Nanobody variants against the GapA-binding peptide SR1P

The target is the GapA-binding peptide SR1P from Bacillales: MAKHDNVTSIQALQTWKAIPEQHREKLVRNVFCGKCGGAVEIVDYSIKKEKHGLLLRGKCRTCSGPVARVVENE

The starting nanobody, numbered sequentially along its chain: QLQLVESGGGLVQAGGSMRLSCAASGSLSYYYDGWHRQAPGKQRELVAAILYEGTYYDDSVKGRFTISRDNTKNTVYLQMNSLKVEDTAVYYCARVDLLPYNLPYWGQGTQVTVSS

Computed backbone of the complex, before any changes:
Amino acid sequence: MAKHDNVTSIQALQTWKAIPEQHREKLVRNVFCGKCGGAVEIVDYSIKKEKHGLLLRGKCRTCSGPVARVVENE
Amino acid sequence: QLQLVESGGGLVQAGGSMRLSCAASGSLSYYYDGWHRQAPGKQRELVAAILYEGTYYDDSVKGRFTISRDNTKNTVYLQMNSLKVEDTAVYYCARVDLLPYNLPYWGQGTQVTVSS
């Protein structure tokens, strides 16, 4: 119960912000939404550091369905 | 290459139960699984998903359907209880690769028909 799936650490946020803004904009607008059946923009997302990158978890801008993606470190 | 194969569909009376299985071949480092359905003349809709630290259910199935995963068999299940005629559809499992292109892999589908 106590796991915080929606909390973004300062370290995760700093890693995300180190990515150029234009690249970040492309990444957040190319996320698969199962409810919409295609690529959507992820909104209201949290950012978690993972071994191989950042896990973004949030909602589809269009339908509020659950969406996620991983952004690789390299 | 990842392949998904659904099984378990068929004909069932309203109020009954059915379990769908989705066997996956291959592995991905980061992914989540879902079950979708498509009724005749309707768009495919997400029914349930099992994500990293949670599950999602469409309001129409919440409390009646349960998604689960057996990692030792690389298999995803959909337990469907208290079935209704409106649950009649082709059910598809999907595995969404979170790297790098965020692309879904789909199974071929299995028909579920609920008779009154």
């Amino acid at each position: 119960m106590a796991k915080h799936d929606n909390v973004t650490s300062i370290q995760a946020l700093q890693t995300w912000k180190a990515i150029p803004e234009q690249h970040r904009e492309k990444l957040v607008r190319n996320v698969f939404c199962g409810k919409c059946g295609g690529a959507v923009e992820i909104v209201d997302y949290s950012i978690k550091k993972e071994k191989h990158g950042l896990l973004l978890r949030g909602k589809c801008r269009t339908c509020s369905g659950p969406v996620a993606r991983v952004v690789e470190n390299e | 290459q990842l392949q998904l194969v659904e099984s378990g569909g068929g004909l069932v009376q309203a109020g009954g139960s059915m379990r769908l299985s989705c066997a996956a071949s291959g592995s991905l480092s980061y992914y989540y699984d879902g079950w979708h359905r498509q009724a005749p003349g309707k768009q495919r809709e997400l029914v349930a998903a099992i994500l990293y630290e949670g599950t999602y259910y469409d309001d129409s199935v919440k409390g009646r359907f349960t998604i689960s995963r057996d990692n030792t068999k690389n298999t995803v299940y959909l337990q469907m209880n208290s079935l209704k005629v409106e649950d009649t559809a082709v059910y598809y499992c999907a595995r969404v690769d979170l790297l790098p292109y965020n692309l879904p892999y789909w199974g071929q589908g299995t028909q579920v028909t609920v008779s009154s």

All structures and outcomes here are computed predictions, and none comes from a laboratory measurement.

1. L99G removes a CDR3 side chain that rests against target V70 and E72. Predicted binding is essentially unchanged, and the starting design remains the running best. The glycine backbone forms a hydrogen bond to target R69, which may make up for the lost packing.

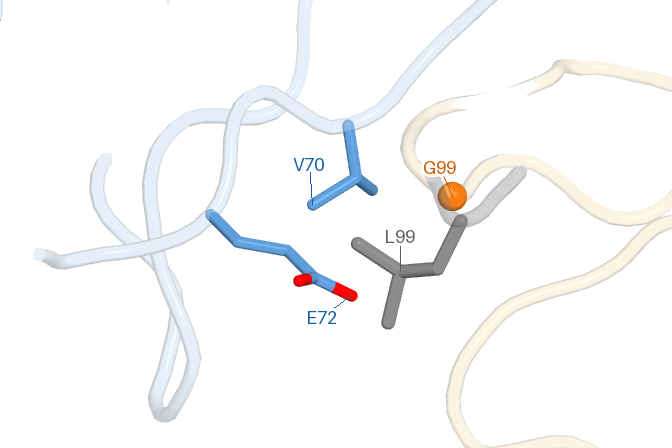
L99G beside target V70 and E72, with the old side chain in gray, the new residue in orange and target residues in blue. In every panel, a dashed line is a polar contact in that particular model; the description keeps to bonds found in a majority of the models.

2. N102F replaces a CDR3 asparagine that lies against target V31 and R69 and hydrogen-bonds to the target backbone at F32 and A68. The replacement is predicted to diminish binding and is dropped. The mutant has no reliable placement on the target, plausibly because a phenyl ring cannot supply the amide's hydrogen bonds.

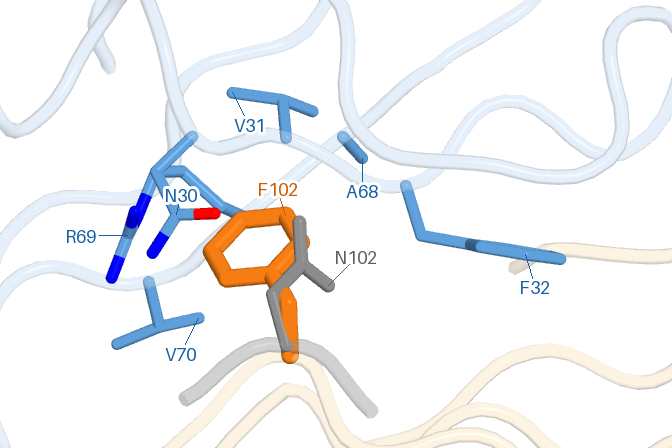
N102F overlaid on the earlier design's pose, near target V31, F32, A68 and R69.

3. Y30H, E53Y and V96Y alter CDR1, CDR2 and CDR3, respectively. Y30 contacts target E50, H52 and V70, E53 forms a salt bridge with target K48, and V96 meets target F32. The combination is predicted to be damaging and is not kept. No dependable bound arrangement emerges, and with three sites changed at once, the blame cannot be assigned.

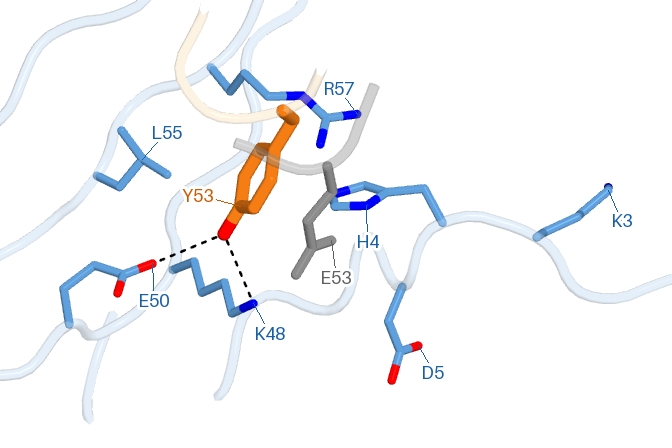
E53Y with nearby target residues, including H4, K48, E50 and R57.

4. Y30H and V96Y now come with Y32F in CDR1. Y30 sits against target E50, H52 and V70, V96 touches target F32, and Y32 only grazes target F32, P66 and A68. This set is predicted to diminish binding, so the running best stands. The mutant's position on the target is uncertain. The replacements shared with the previous mutant are reasonable suspects, though neither is isolated.

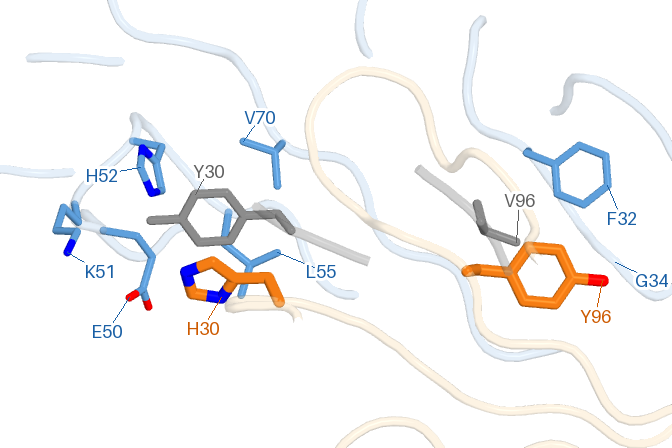
Y30H and V96Y among target residues including F32, E50, H52 and V70.

5. L51Y and Y56K change two CDR2 residues that lean on target P66, while P104A changes a CDR3 proline touching target F32. Together they are predicted to be damaging, and none is retained. The model finds no convincing way to seat this mutant. Disturbed nonpolar packing around the two target rings is a possible cause, but the individual effects are unknown.

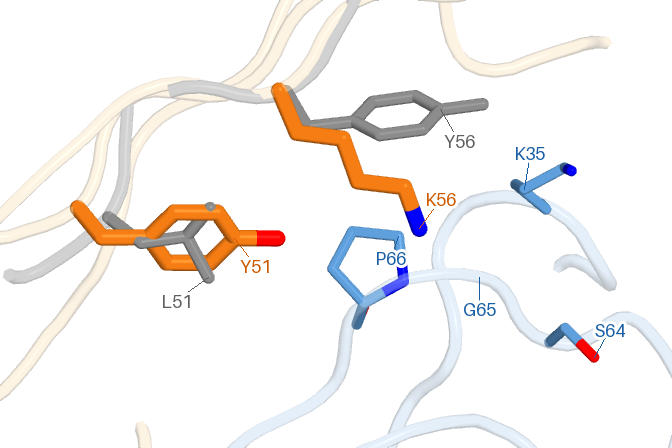
L51Y and Y56K overlaid on the earlier design's pose, beside target K35, S64, G65 and P66.

6. N102R puts a long, positive side chain where asparagine contacts target V31 and R69 and bonds to the backbone of target F32 and A68. Arginine is predicted to diminish binding and is set aside. No trustworthy complex results. Although arginine can donate hydrogen bonds, it is probably too long to reproduce these, and it would bring a like charge toward target R69.

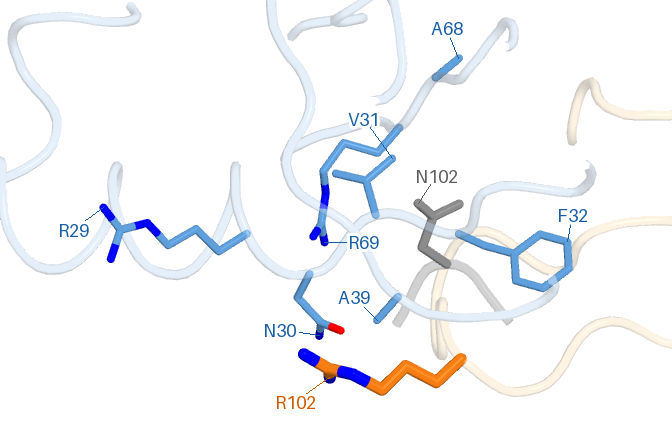
N102R overlaid on the earlier design's pose, with target residues including V31, F32, A68 and R69.

7. Y30K exchanges the CDR1 ring that lies against target E50, H52 and V70 for lysine. The change is predicted to be damaging, and tyrosine stays. The mutant cannot be placed with confidence. A possible charge pairing with target E50 seems a poor substitute for the broad packing surface of tyrosine.

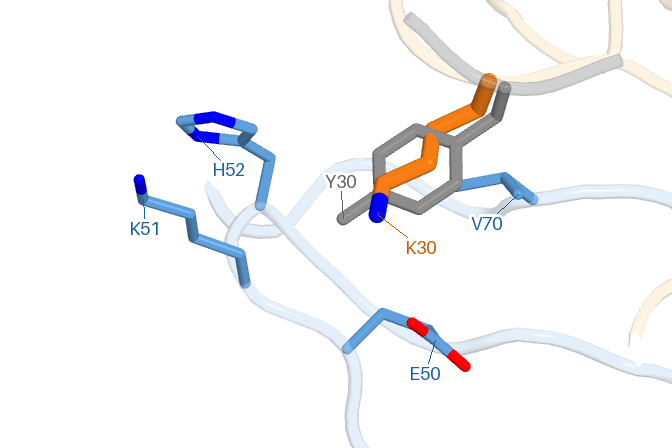
Y30K beside target E50, K51, H52 and V70.

8. S29R and Y32M in CDR1 are combined with L103R in CDR3. Neither S29 nor L103 has a consistent target contact, and Y32 only brushes target F32, P66 and A68. This mutant is predicted to boost binding greatly and becomes the running best. R29 now rests on target H52, M32 lightly touches target P66, V67 and A68, and R103 finds no regular partner. Elsewhere, binder L51 trades target P66 for packing and a backbone hydrogen bond with target R57, while binder E53 loses its salt bridge to target K48. The gain may reflect this wider resettling of the interface, and no single replacement can take the credit.

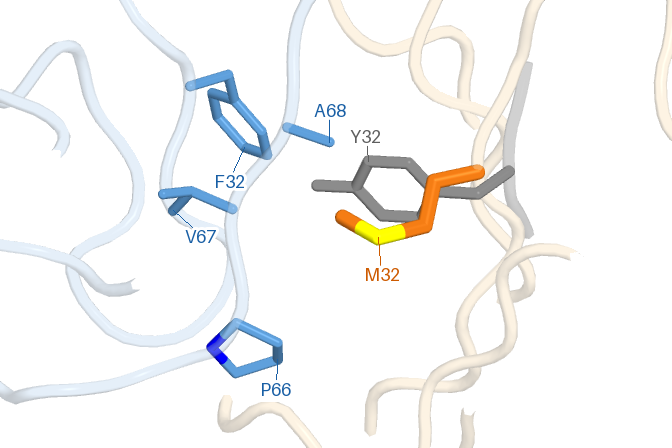
Y32M beside target F32, P66, V67 and A68.

9. N102F is made in the new running best, where the asparagine touches target V31 and still bonds to the backbone of target F32 and A68. It is predicted to be severely damaging and is discarded. Again there is no reliable bound structure, suggesting that the improvements elsewhere cannot stand in for these hydrogen bonds.

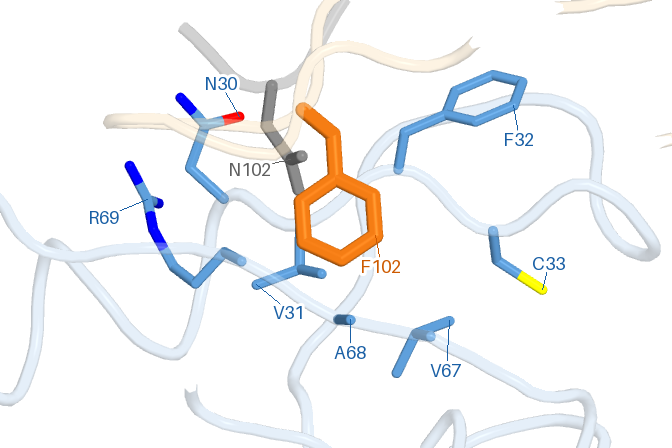
N102F overlaid on the earlier design's pose, among target residues including V31, F32, V67 and A68.

10. L99M swaps the branched CDR3 leucine against target V70 and E72 for a longer, unbranched side chain. Methionine is predicted to be advantageous and joins the running best. It touches the same two target residues, so the contacts do not explain the gain. Its flexibility may allow a better fit at a site where leucine, judging by the glycine mutant, adds little.

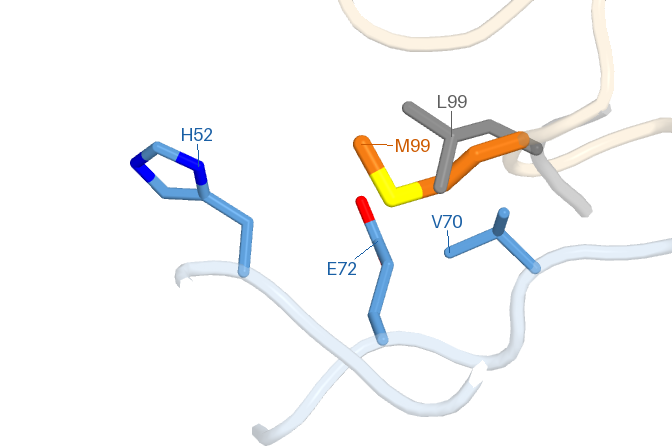
L99M beside target H52, V70 and E72.

11. N102L substitutes a nonpolar residue of similar size for the asparagine that contacts target V31 and R69 and bonds to the target backbone at F32 and A68. The mutant is predicted to diminish binding sharply and is not kept. It has no credible placement on the target. Because leucine roughly preserves the shape, this points to the amide's hydrogen bonding as the feature that matters.

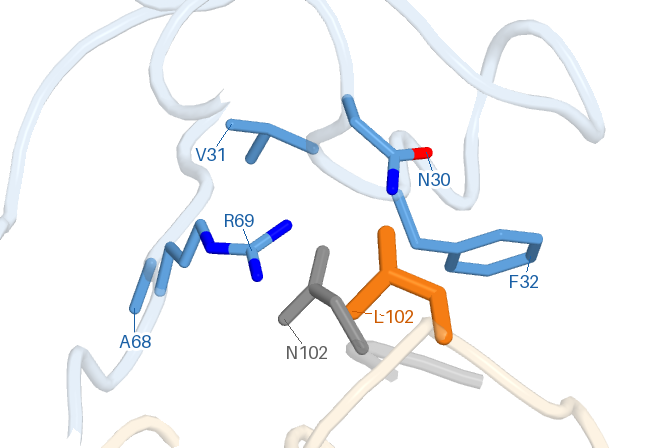
N102L beside target N30, V31, F32, A68 and R69.

12. R29S in CDR1 accompanies Y52D and E53D in CDR2. In the running best, R29 touches target H52, Y52 touches target H4 and L55, and E53 touches target H4. The trio is predicted to be damaging and is left behind. S29 still meets target H52, D53 has no lasting contact, and D52 forms a salt bridge with target R57 but sits close to the like charge of target E50. Binder M99 gains contact with target H52, while binder Y30 loses its packing there and its hydrogen bonds to the backbone of target K51 and H52. Charge repulsion and a loosened Y30 may outweigh the new salt bridge.

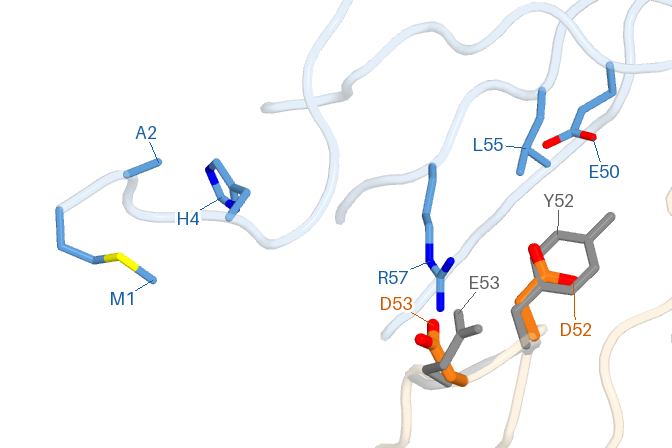
Y52D and E53D with target residues including H4, E50, L55 and R57.

13. R29N shortens and neutralizes the CDR1 residue resting on target H52. The replacement is predicted to be tolerated, with no clear gain, so R29 stays. N29 only skims target H52, and binder M99 picks up a contact with that histidine. A positive charge at binder position 29 appears unnecessary.

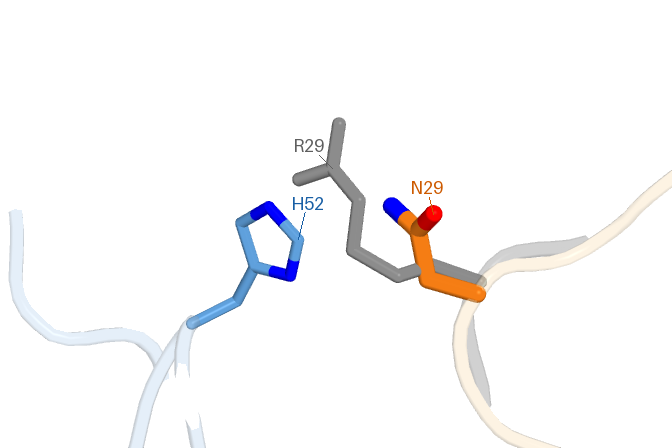
R29N beside target H52.

14. E53D alone shortens the acidic CDR2 side chain that touches target H4. Predicted binding holds about level, and the running best is unchanged. D53 has no persistent target partner, which suggests that the contact with target H4 is worth little.

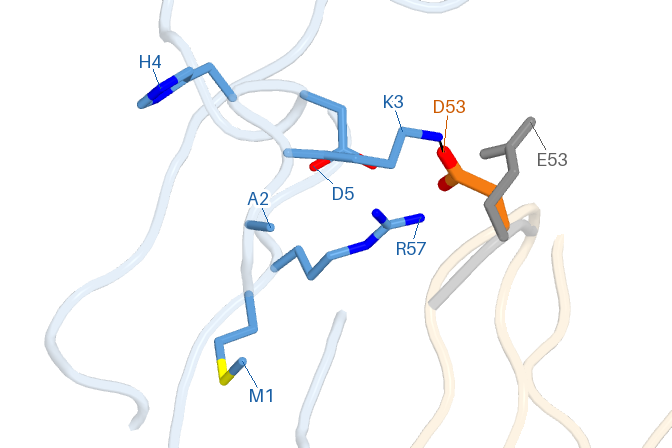
E53D near target M1 through D5 and R57.

15. Y101P places proline in CDR3, next to binder P100, at a position with no regular target contact. It is predicted to boost binding and is carried forward. P101 makes no consistent contact either, but other contacts shift. Binder Y30 gains a hydrogen bond to target H52, and binder N102 packs against target F32 in place of V31. Binder L98 loses its packing with target V70, and binder P100 loses its backbone hydrogen bond to target R69. Proline restricts backbone motion and may favor a useful loop shape, although these mixed changes do not establish the cause.

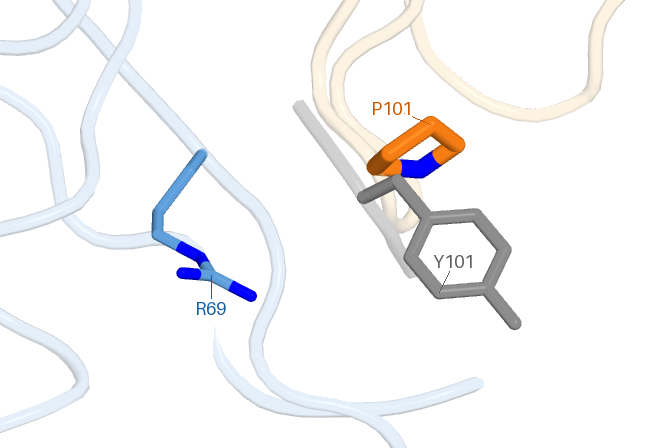
Y101P near target R69.

16. R29S by itself removes the CDR1 arginine lying against target H52. Serine is predicted to be tolerated but brings no advantage, and the running best keeps arginine. S29 makes only glancing contact with that histidine. Since E53D is also neutral alone, Y52D becomes the likeliest source of the loss in mutant 12, though the backgrounds are not all identical.

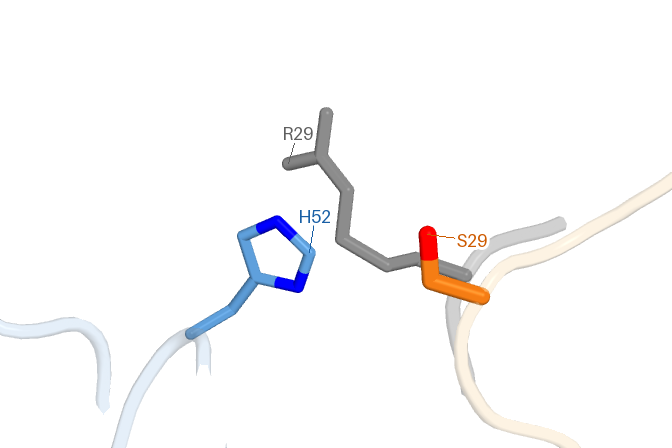
R29S beside target H52.

17. Y52R replaces a CDR2 tyrosine that now only lightly touches target E50, L55 and R57. The mutant is predicted to be strongly damaging and is rejected. R52 finds no stable partner, and binder R29 gains a hydrogen bond to target H52 as binder Y30 loses one. Taken with Y52D, this suggests that a neutral ring suits this patch of mixed charge and nonpolar surface better than a charge of either sign. The tyrosine's faint contacts alone do not explain so large a loss.

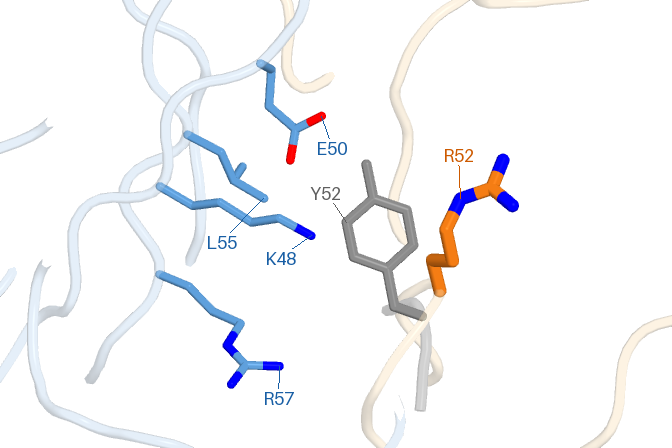
Y52R beside target K48, E50, L55 and R57.

18. L51I moves the branch point of a CDR2 residue that packs against target R57 and hydrogen-bonds to it through the binder backbone. The effect on binding is predicted to be neutral, and leucine is retained. I51 keeps the packing without the hydrogen bond, so an aliphatic contact with the arginine may be enough here.

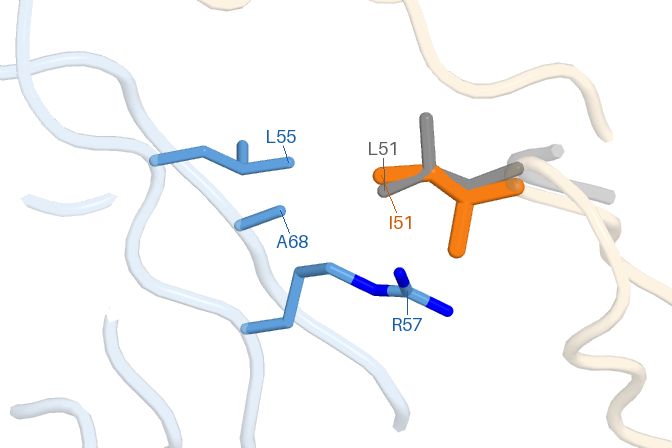
L51I beside target L55, R57 and A68.

19. L98V shortens a CDR3 residue that lies against target A68 and R69 and shares a backbone-to-backbone hydrogen bond with target V70. Valine is predicted to diminish binding greatly, leaving the running best as it is. No well-defined complex is obtained. A shorter side chain that branches next to the backbone may fail to reach the same surface and unsettle the pairing with the target strand.

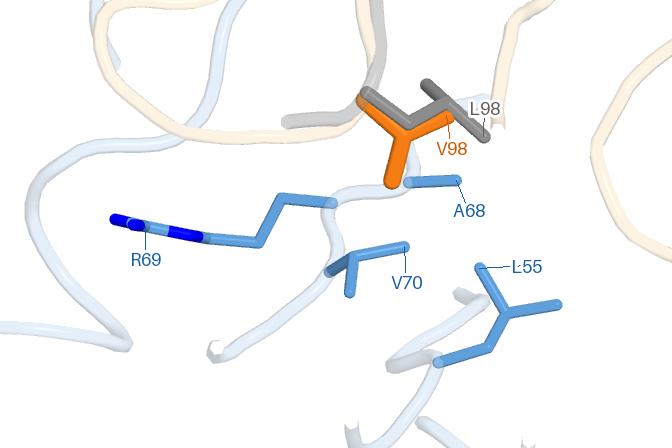
L98V overlaid on the earlier design's pose, beside target L55, A68, R69 and V70.

The best design overall is mutant 15, which carries S29R, Y32M, L99M, Y101P and L103R. It is predicted to bind far better than the start, with a confidently modelled interface. Its sequence is: QLQLVESGGGLVQAGGSMRLSCAASGSLRYYMDGWHRQAPGKQRELVAAILYEGTYYDDSVKGRFTISRDNTKNTVYLQMNSLKVEDTAVYYCARVDLMPPNRPYWGQGTQVTVSS

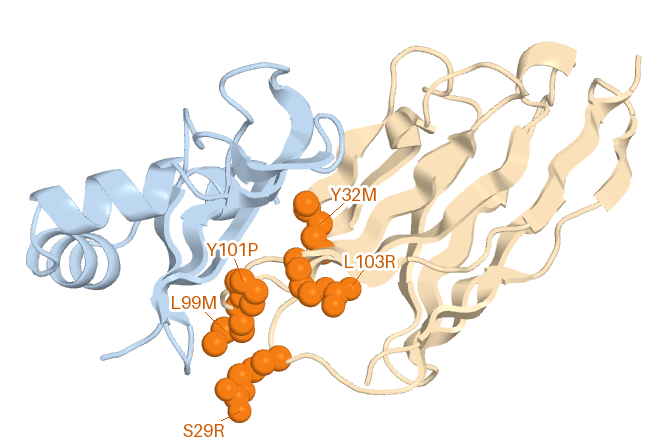
The whole final complex, with the target in pale blue, the binder in pale orange and side chains that differ from the start as orange spheres.

The predictions favor a binder whose CDR3 fits closely against target F32 and the target strand running from P66 to E72. Binder position 102 needs the small amide of asparagine, which bonds to the backbone of target F32 and A68. Position 98 favors leucine, packed against target A68 and R69 with its backbone paired to target V70. Methionine at 99 and proline at 101 each improve predicted binding, the latter without a steady contact of its own.

Around this core, the predictions favor tyrosine at binder position 30, against target E50, H52 and V70, and tyrosine at binder position 52, near target L55. Either leucine or isoleucine serves at 51, against target R57. Binder R29, M32 and R103 are favorable as a group, but position 29 also accepts serine or asparagine, and 53 accepts either acidic residue. Binder V96 and P104 cover target F32, Y56 and framework L46 meet target K35 and P66, and framework H36 touches target G34, though none of these is tested alone.

The changes to avoid, on these predictions, are nonpolar or bulky residues at binder position 102, shortening L98 to valine, and trading the tyrosines at 30 or 52 for charged residues, even where an opposite charge on the target lies close by.